Mutating a nanobody against a type III secretion system protein

The target was a type III secretion system protein from Enterobacterales.

Target sequence: MNDAQAWLHWWTEGYWQQAEESWHSLAFFQQPDSLTSRLQSIDPQLIARQLGIEARLPSAPHALTLSLLALTAQQQNLVLRLTAEICGIYSPEPNDPLLPDEAQQWCKRISRALRPGLWLPDNLASPWQVTCLLLLRHVLPTGCWQRVRFLFPQPWVSACEAEQGAELAHNKLLPLWESALWRASLPVALASGPAQETQDVAA

Starting nanobody, numbered sequentially along the chain: QVQLVESGGGLVQAGGSLRLSCAASGFTVSPVLSYWYRQAPGKEREWVAAILFILGRTEYADSVKGRFTISRDNAKNTVYLQMNSLKPEDTAVYYCYVRGLNQYWGQGTQVTVSA

In silico complex, binder last:
Amino acid sequence: MNDAQAWLHWWTEGYWQQAEESWHSLAFFQQPDSLTSRLQSIDPQLIARQLGIEARLPSAPHALTLSLLALTAQQQNLVLRLTAEICGIYSPEPNDPLLPDEAQQWCKRISRALRPGLWLPDNLASPWQVTCLLLLRHVLPTGCWQRVRFLFPQPWVSACEAEQGAELAHNKLLPLWESALWRASLPVALASGPAQETQDVAA
Amino acid sequence: QVQLVESGGGLVQAGGSLRLSCAASGFTVSPVLSYWYRQAPGKEREWVAAILFILGRTEYADSVKGRFTISRDNAKNTVYLQMNSLKPEDTAVYYCYVRGLNQYWGQGTQVTVSA
Repeated sequence: MNDAQAWLHWWTEGYWQQAEESWHSLAFFQQPDSLTSRLQSIDPQLIARQLGIEARLPSAPHALTLSLLALTAQQQNLVLRLTAEICGIYSPEPNDPLLPDEAQQWCKRISRALRPGLWLPDNLASPWQVTCLLLLRHVLPTGCWQRVRFLFPQPWVSACEAEQGAELAHNKLLPLWESALWRASLPVALASGPAQETQDVAA
Repeated sequence: QVQLVESGGGLVQAGGSLRLSCAASGFTVSPVLSYWYRQAPGKEREWVAAILFILGRTEYADSVKGRFTISRDNAKNTVYLQMNSLKPEDTAVYYCYVRGLNQYWGQGTQVTVSA
């Protein structure tokens, strides 16, 4: 019960206040602060409507959503990268950070346990960022997705939401995302890059 | 207003034990992720232990595995670090760090392990 007020704050305004930079080109983010404050004080659902969010009462605090919100932006992006590695859909981009060998081996172990090649559709979209957001959209309740999406680049979200739904089993997706979230939450997982993976030997 | 207060530090001989506490007050949402860090004089702050309470998972730095245990009491909104088999190398200021919808650092508690 002590969690309800902070969850409500995030549900009604925190989600857009924390939006990833690319969203700031949208008209909502360019309107005067005094207008936004007035709309928020009248009815937070006016803000939600401007952002294309269906009016609905706040759900109970959602464990997977809370776990994702507890991560830094860097860790949240690492969750997507780890998910792509486990699913075998990662395609290197220029300037992508290297995963340490230990993290890559961990991803292979999780991949063998979850066998995503057996239950992921063959026709999923590329690039891997959009596909990961599609999987996240299917594992989260709709109200949570409509708010969590603001953590990620708007072009990826737009492409994700333009895709047709897929038959994806929640019971397959949940272990995937829980594993990636746990790995990303460790402070040393990618904090220093390749040098950090060798510290286990040098200690 | 949110406060984290560490306690339980002090002077102890090598091989001894201490239990650190991090009591949280002023939160409206229980922290989801809690960490212990430590900083020895002249060194950078280093991670010691983590607990992701919602998923029931813990992890430790290699230097403390098997000796330290992180735990949480939700009813008291308190995170603990049980430190056993203490070594002089464990001498540091220990910091509580918590994350949920927001993030906070404690003020730190001194642990000194004499040879």

All structures and outcomes here were computed, and none was measured.

Round 1 changed the binder's Glu59, which lay against target Trp182 and Leu186, to Val. The model predicted impaired binding, and the starting sequence remained the working design. No reliable pose emerged; valine may have been too short to reach those residues.

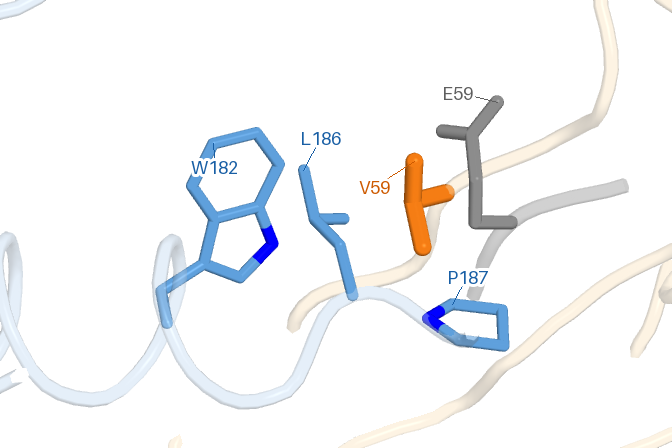
Glu59 to Val, with the old side chain gray, the new one orange, and target Trp182, Leu186 and Pro187 blue. Dashes in these pictures mark polar contacts in a single prediction; the description keeps to bonds found in a majority of the models.

Round 2 tried Tyr35 to Asp. The tyrosine had hydrogen-bonded to the backbone of target Ser185 and rested on Pro187. The target was predicted to find this an essentially unchanged partner, and it was not kept. Asp35 made no lasting contact and the binder shifted, losing hydrogen bonds to target Asp3 and Ala70. New contacts with Ala4, Pro61 and Leu186 may have compensated.

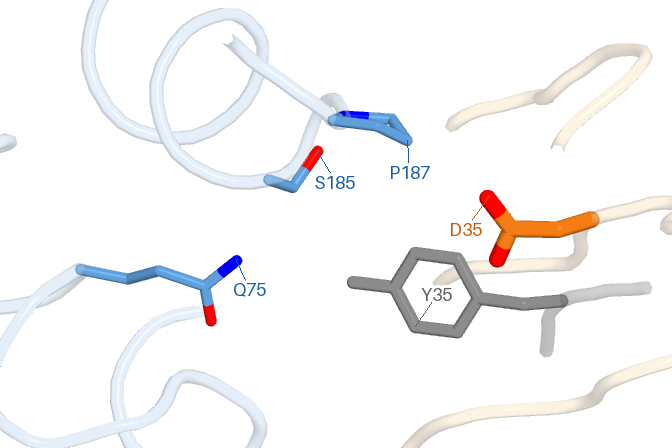
Tyr35 to Asp, with target Gln75, Ser185 and Pro187.

Round 3 combined Leu52 to Val with Arg99 to Met. Leu52 had touched target Trp182, and Arg99 had hydrogen-bonded to the backbone of target Ala70. The variant was predicted to lose affinity and was dropped. It could not be placed reliably. Either shorter reach at 52 or loss of the arginine's hydrogen bond could have been responsible.

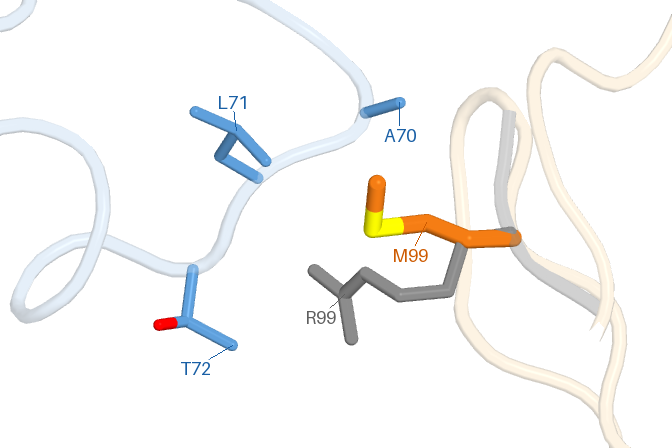
Arg99 to Met, overlaid on the earlier pose, with target Ala70, Leu71 and Thr72.

Round 4 made Leu52 to Lys and Glu59 to Asp, changing two neighbors of target Trp182. Modelling indicated impaired binding, so neither was kept. The pose was uncertain; a charge at 52 or a shorter acid at 59 may have suited the tryptophan poorly.

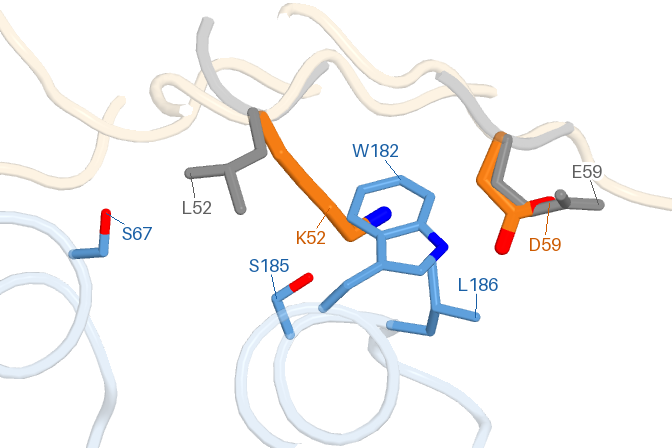
Leu52 to Lys and Glu59 to Asp, overlaid on the earlier pose, with target Trp182 and Leu186.

Round 5 paired Leu52 to Tyr, beside target Trp182, with Gln103 to Glu, at a position without persistent contact. The binder was predicted to be a looser partner and was set aside. No dependable structure resulted. The ring may have crowded Trp182, though the added charge could also have mattered.

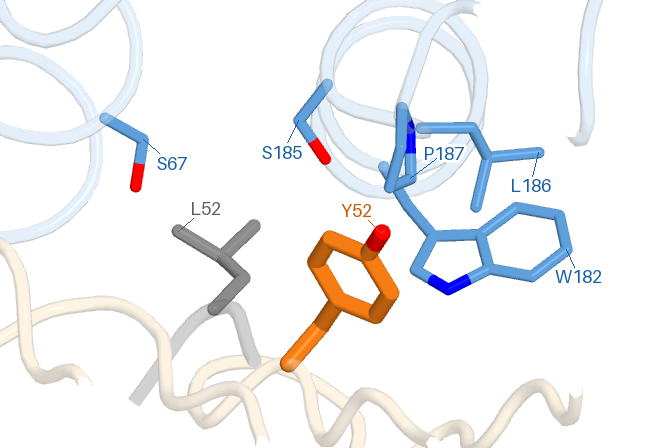
Leu52 to Tyr, with target Ser67, Trp182 and Ser185.

Round 6 tried Val32 to Pro and Ile54 to Ala. Val32 had contacted target Leu66, Ser67 and Ala70, while Ile54 had met Ala63 and Leu66. Predicted affinity stayed about level, and the working design stood. Pro32 still reached Leu66 and Ser67, but Ala54 lost contact. The binder shifted, trading contacts at target Asp3 for others at Met1, Ala4 and Pro61, which perhaps offset the losses.

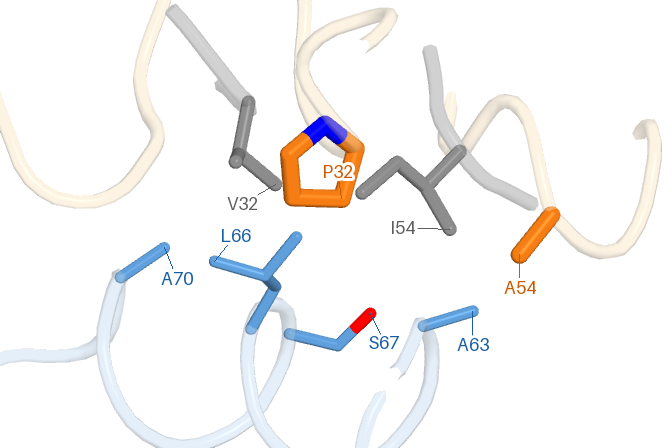
Val32 to Pro and Ile54 to Ala, with target Ala63, Leu66, Ser67 and Ala70.

Round 7 made Thr28 to Ser and Val32 to Leu. Thr28 had grazed target Asn2 and Asp3, and Val32 had sat against the helix bearing Leu66. The computed result was impaired binding, and both were discarded. Without a trustworthy pose, crowding of that helix by leucine was only a guess.

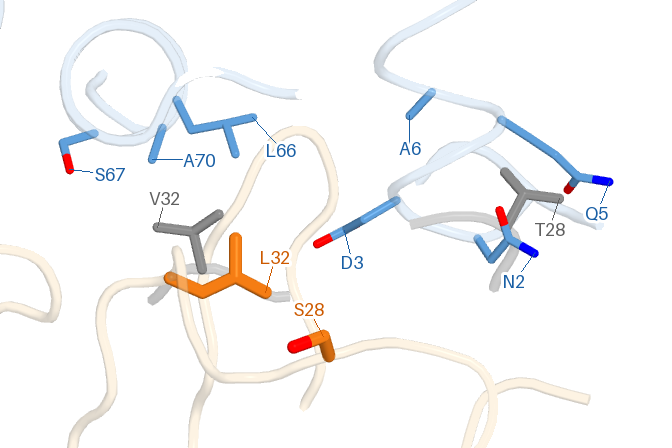
Thr28 to Ser and Val32 to Leu, with target Asn2, Asp3, Leu66 and Ala70.

Round 8 introduced Val29 to His and Arg57 to Leu, where the old residues had touched target Asp3 and Trp182, respectively. The target was expected to hold this partner more loosely, and it was dropped. Its placement was unresolved. Losing arginine's long side chain against the tryptophan was one possible cause, and histidine's bulk another.

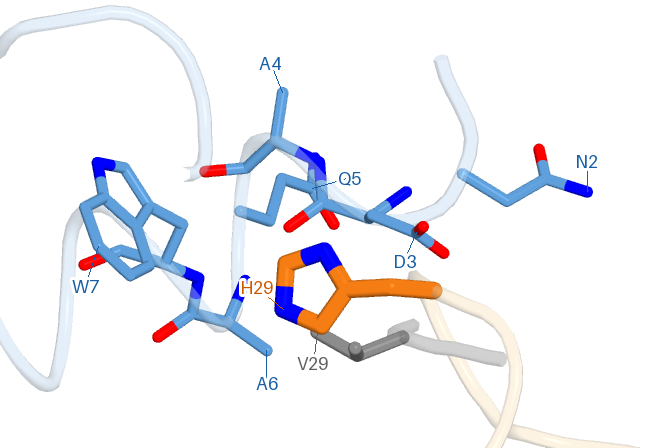
Val29 to His, overlaid on the earlier pose, with target Asn2 through Trp7.

Round 9 changed Arg99 to Thr and Gly100 to Glu. Arg99 had bonded to the backbone of target Ala70, and Gly100 had brushed Leu69 and Ala70. The variant lost predicted affinity and was not retained. No clear pose formed. Threonine probably lacked arginine's reach, and glutamate may have been hard to accommodate.

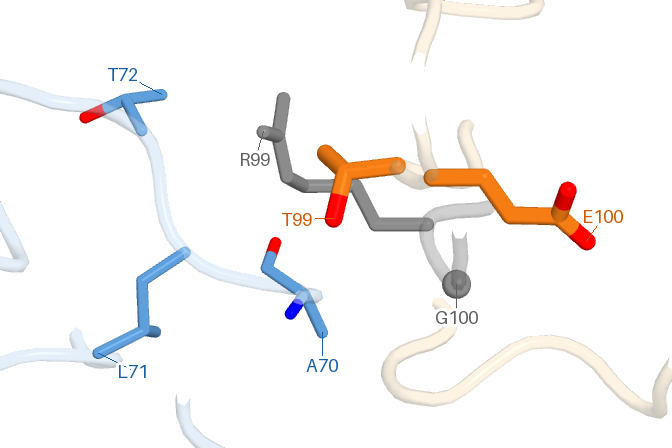
Arg99 to Thr and Gly100 to Glu, overlaid on the earlier pose, with target Ala70, Leu71 and Thr72.

Round 10 combined Thr28 to Ala, near target Asn2 and Asp3, with Glu59 to Val, beside target Trp182 and Leu186. The model gave impaired binding, and the pair was dropped. The pose was again uncertain, and round 1 suggested that Val59 alone could account for the loss.

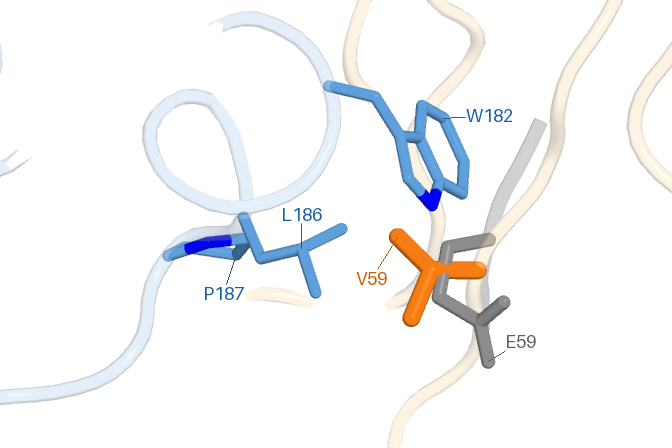
Glu59 to Val, with target Trp182, Leu186 and Pro187.

Round 11 tried Ile54 to Val and Arg57 to Ser. Ile54 had touched target Ala63 and Leu66, and Arg57 had lain on Trp182. A looser partner was predicted, and neither mutation was kept. No pose was convincing. Since round 6 had tolerated a smaller residue at 54, suspicion fell more on the loss of Arg57.

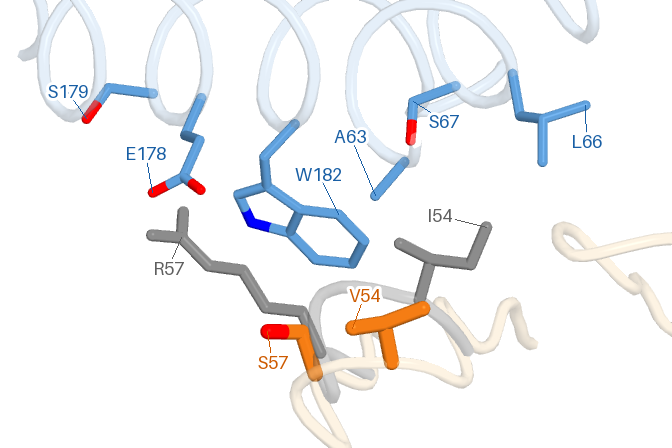
Ile54 to Val and Arg57 to Ser, overlaid on the earlier pose, with target Ala63, Leu66 and Trp182.

Round 12 changed Ser30 to Thr. The serine had hydrogen-bonded to target Asp3 through both backbone and side chain. The variant roughly matched the working design's predicted affinity and was not adopted. In a shifted pose, Thr30 only skimmed Asp3 and Leu66, and binder Leu33 and Glu59 parted from target Ser185 and Trp182. The contacts did not explain why these losses cost so little.

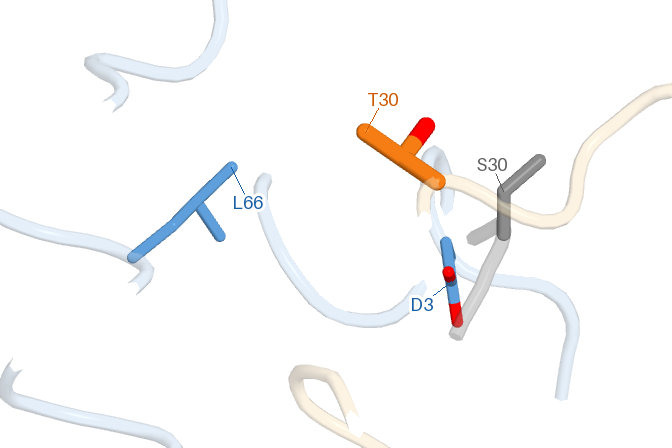
Ser30 to Thr, with target Asp3 and Leu66.

Round 13 changed Leu52, resting on target Trp182, to Met. The model predicted greatly improved binding, and this became the working design. Met52 still lay on Trp182, but the pose shifted. A flexible, unbranched, nonpolar chain may have fitted the ring better than branched Leu or Val, charged Lys or bulky Tyr, although those last three were never tried alone.

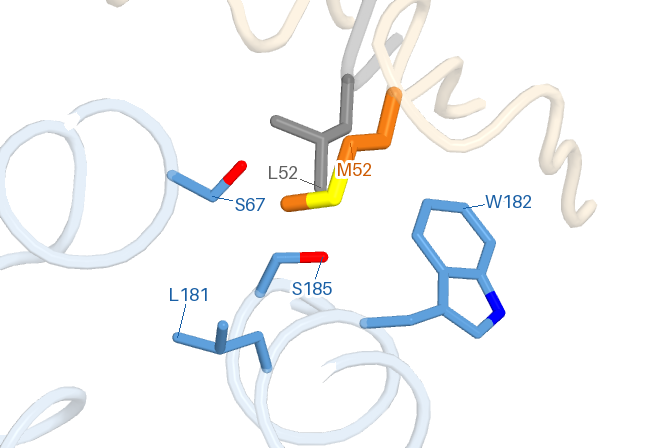
Leu52 to Met, with target Ser67, Leu181, Trp182 and Ser185.

Round 14 made Leu33 to Phe and Asn102 to Leu. Leu33 had contacted target Ser185, and Asn102 had lightly touched Met1 and Ala6. The target was predicted to find this a tighter partner, and both were carried forward. Phe33 spanned target Ala70, Leu71 and Ser185, while Leu102 settled against Asn2 and Ala6. Binder Thr28 and Val29 also gained hydrogen bonds to target Asp3. Broader nonpolar contact probably helped, though the mutations' shares could not be separated.

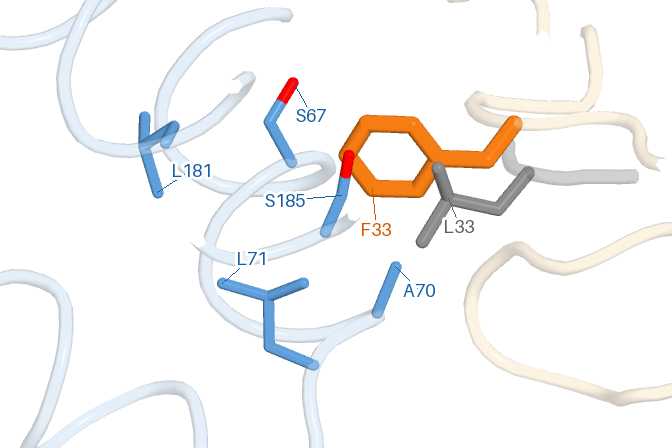
Leu33 to Phe, with target Ala70, Leu71 and Ser185.

Round 15 changed Gly100, in marginal contact with target Ala70, to Ser. Computed affinity was about the same, so glycine stayed. Serine likewise only grazed Ala70 and apparently added nothing useful.

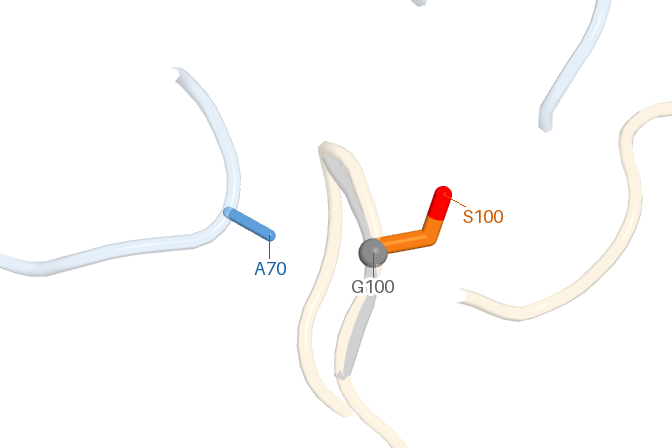
Gly100 to Ser, with target Ala70.

Round 16 paired Val29 to Ile with Ser34 to Ala. Val29 had touched target Asp3, Ala4 and Pro61, with its backbone bonded to Asp3; Ser34 had no stable target contact. Modelled binding improved, and both entered the working design. Ile29 merely brushed Asp3 and Ala34 stayed off the target, so the contacts did not explain the gain.

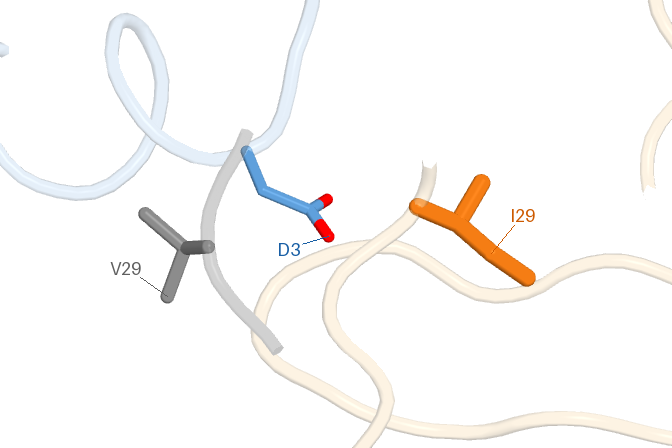
Val29 to Ile, with the old binder overlaid on the new pose beside target Asp3.

Round 17 tried Thr58 to Pro and Leu101 to Phe. Thr58 had skimmed target Trp182, and Leu101 had nestled among Ala6, Trp7, Leu66 and Leu69. The binder was predicted to be a much looser partner and was discarded. Pro58 still skimmed Trp182, while Phe101 lost Trp7 but kept the rest. The ring may have fitted poorly, or proline may have strained the binder's backbone.

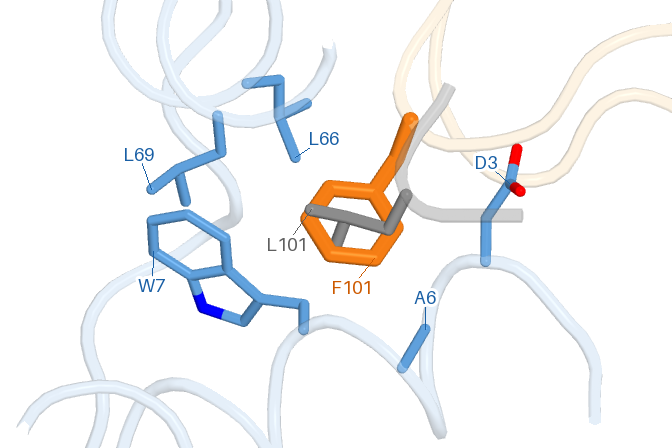
Leu101 to Phe, with target Ala6, Trp7, Leu66 and Leu69.

Round 18 made Tyr35 to Arg and Tyr97 to Asn. Tyr35 had engaged target Ser185 and Pro187, whereas Tyr97 had no consistent target contact. The variant lost a great deal of predicted affinity and was dropped. Arg35 kept the bond to Ser185's backbone but left Pro187, Asn97 stayed off the target, and binder Arg99 lost a hydrogen bond to target Gln75. Because Asp35 had been tolerated earlier, the positive charge or lost internal support from Tyr97 seemed likelier causes than removal of the ring at 35.

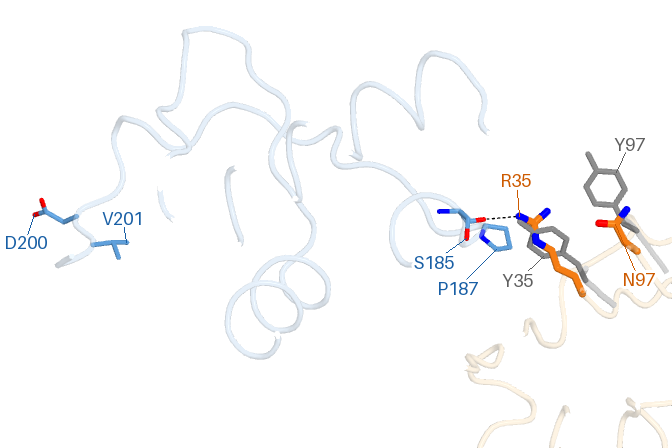
Tyr35 to Arg and Tyr97 to Asn, with target Ser185, Pro187, Asp200 and Val201.

The best design was the one from round 16, carrying Val29 to Ile, Leu33 to Phe, Ser34 to Ala, Leu52 to Met and Asn102 to Leu. It was predicted to bind far better than the start, with a confidently modelled interface.

Final sequence: QVQLVESGGGLVQAGGSLRLSCAASGFTISPVFAYWYRQAPGKEREWVAAIMFILGRTEYADSVKGRFTISRDNAKNTVYLQMNSLKPEDTAVYYCYVRGLLQYWGQGTQVTVSA

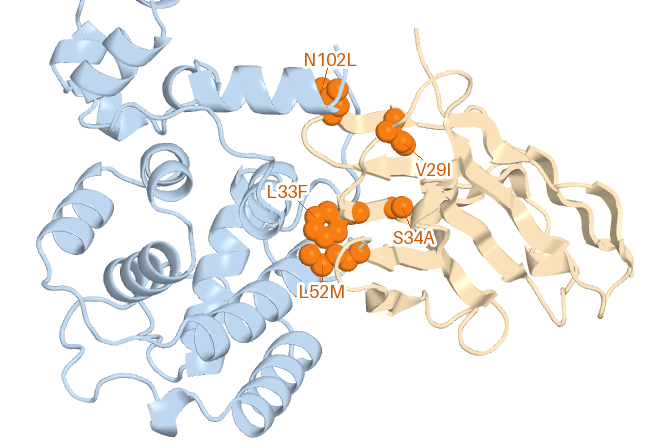
The final complex, with the target pale blue, the binder pale orange, and side chains that differ from the start as orange spheres.

The predictions favored a binder that surrounded target Trp182. Methionine at binder position 52 gave the only large gain, and the long side chains of Arg57 and Glu59 lay against the same tryptophan. Across the target's Leu66 to Leu71 stretch, the favored binder offered a compact Val32, an aromatic Phe33 that also reached target Ser185, and Leu101, which extended to target Ala6 and Trp7. Nonpolar Leu102, introduced together with Phe33, covered the target's N-terminus. Polar contacts came from binder Ser30, Tyr35 and especially Arg99, which hydrogen-bonded to target Ala70 and Gln75 and formed a salt bridge with Asp200.

The predictions tolerated binder Thr30, Asp35, Ser100 and the Pro32 and Ala54 pair, but disfavored Val59. On the weaker evidence of paired mutations, they also argued against replacing Arg57 or Arg99, against Val, Lys or Tyr at 52, and against Leu32. Pro58 with Phe101, and Arg35 with Asn97, were the most strongly disfavored.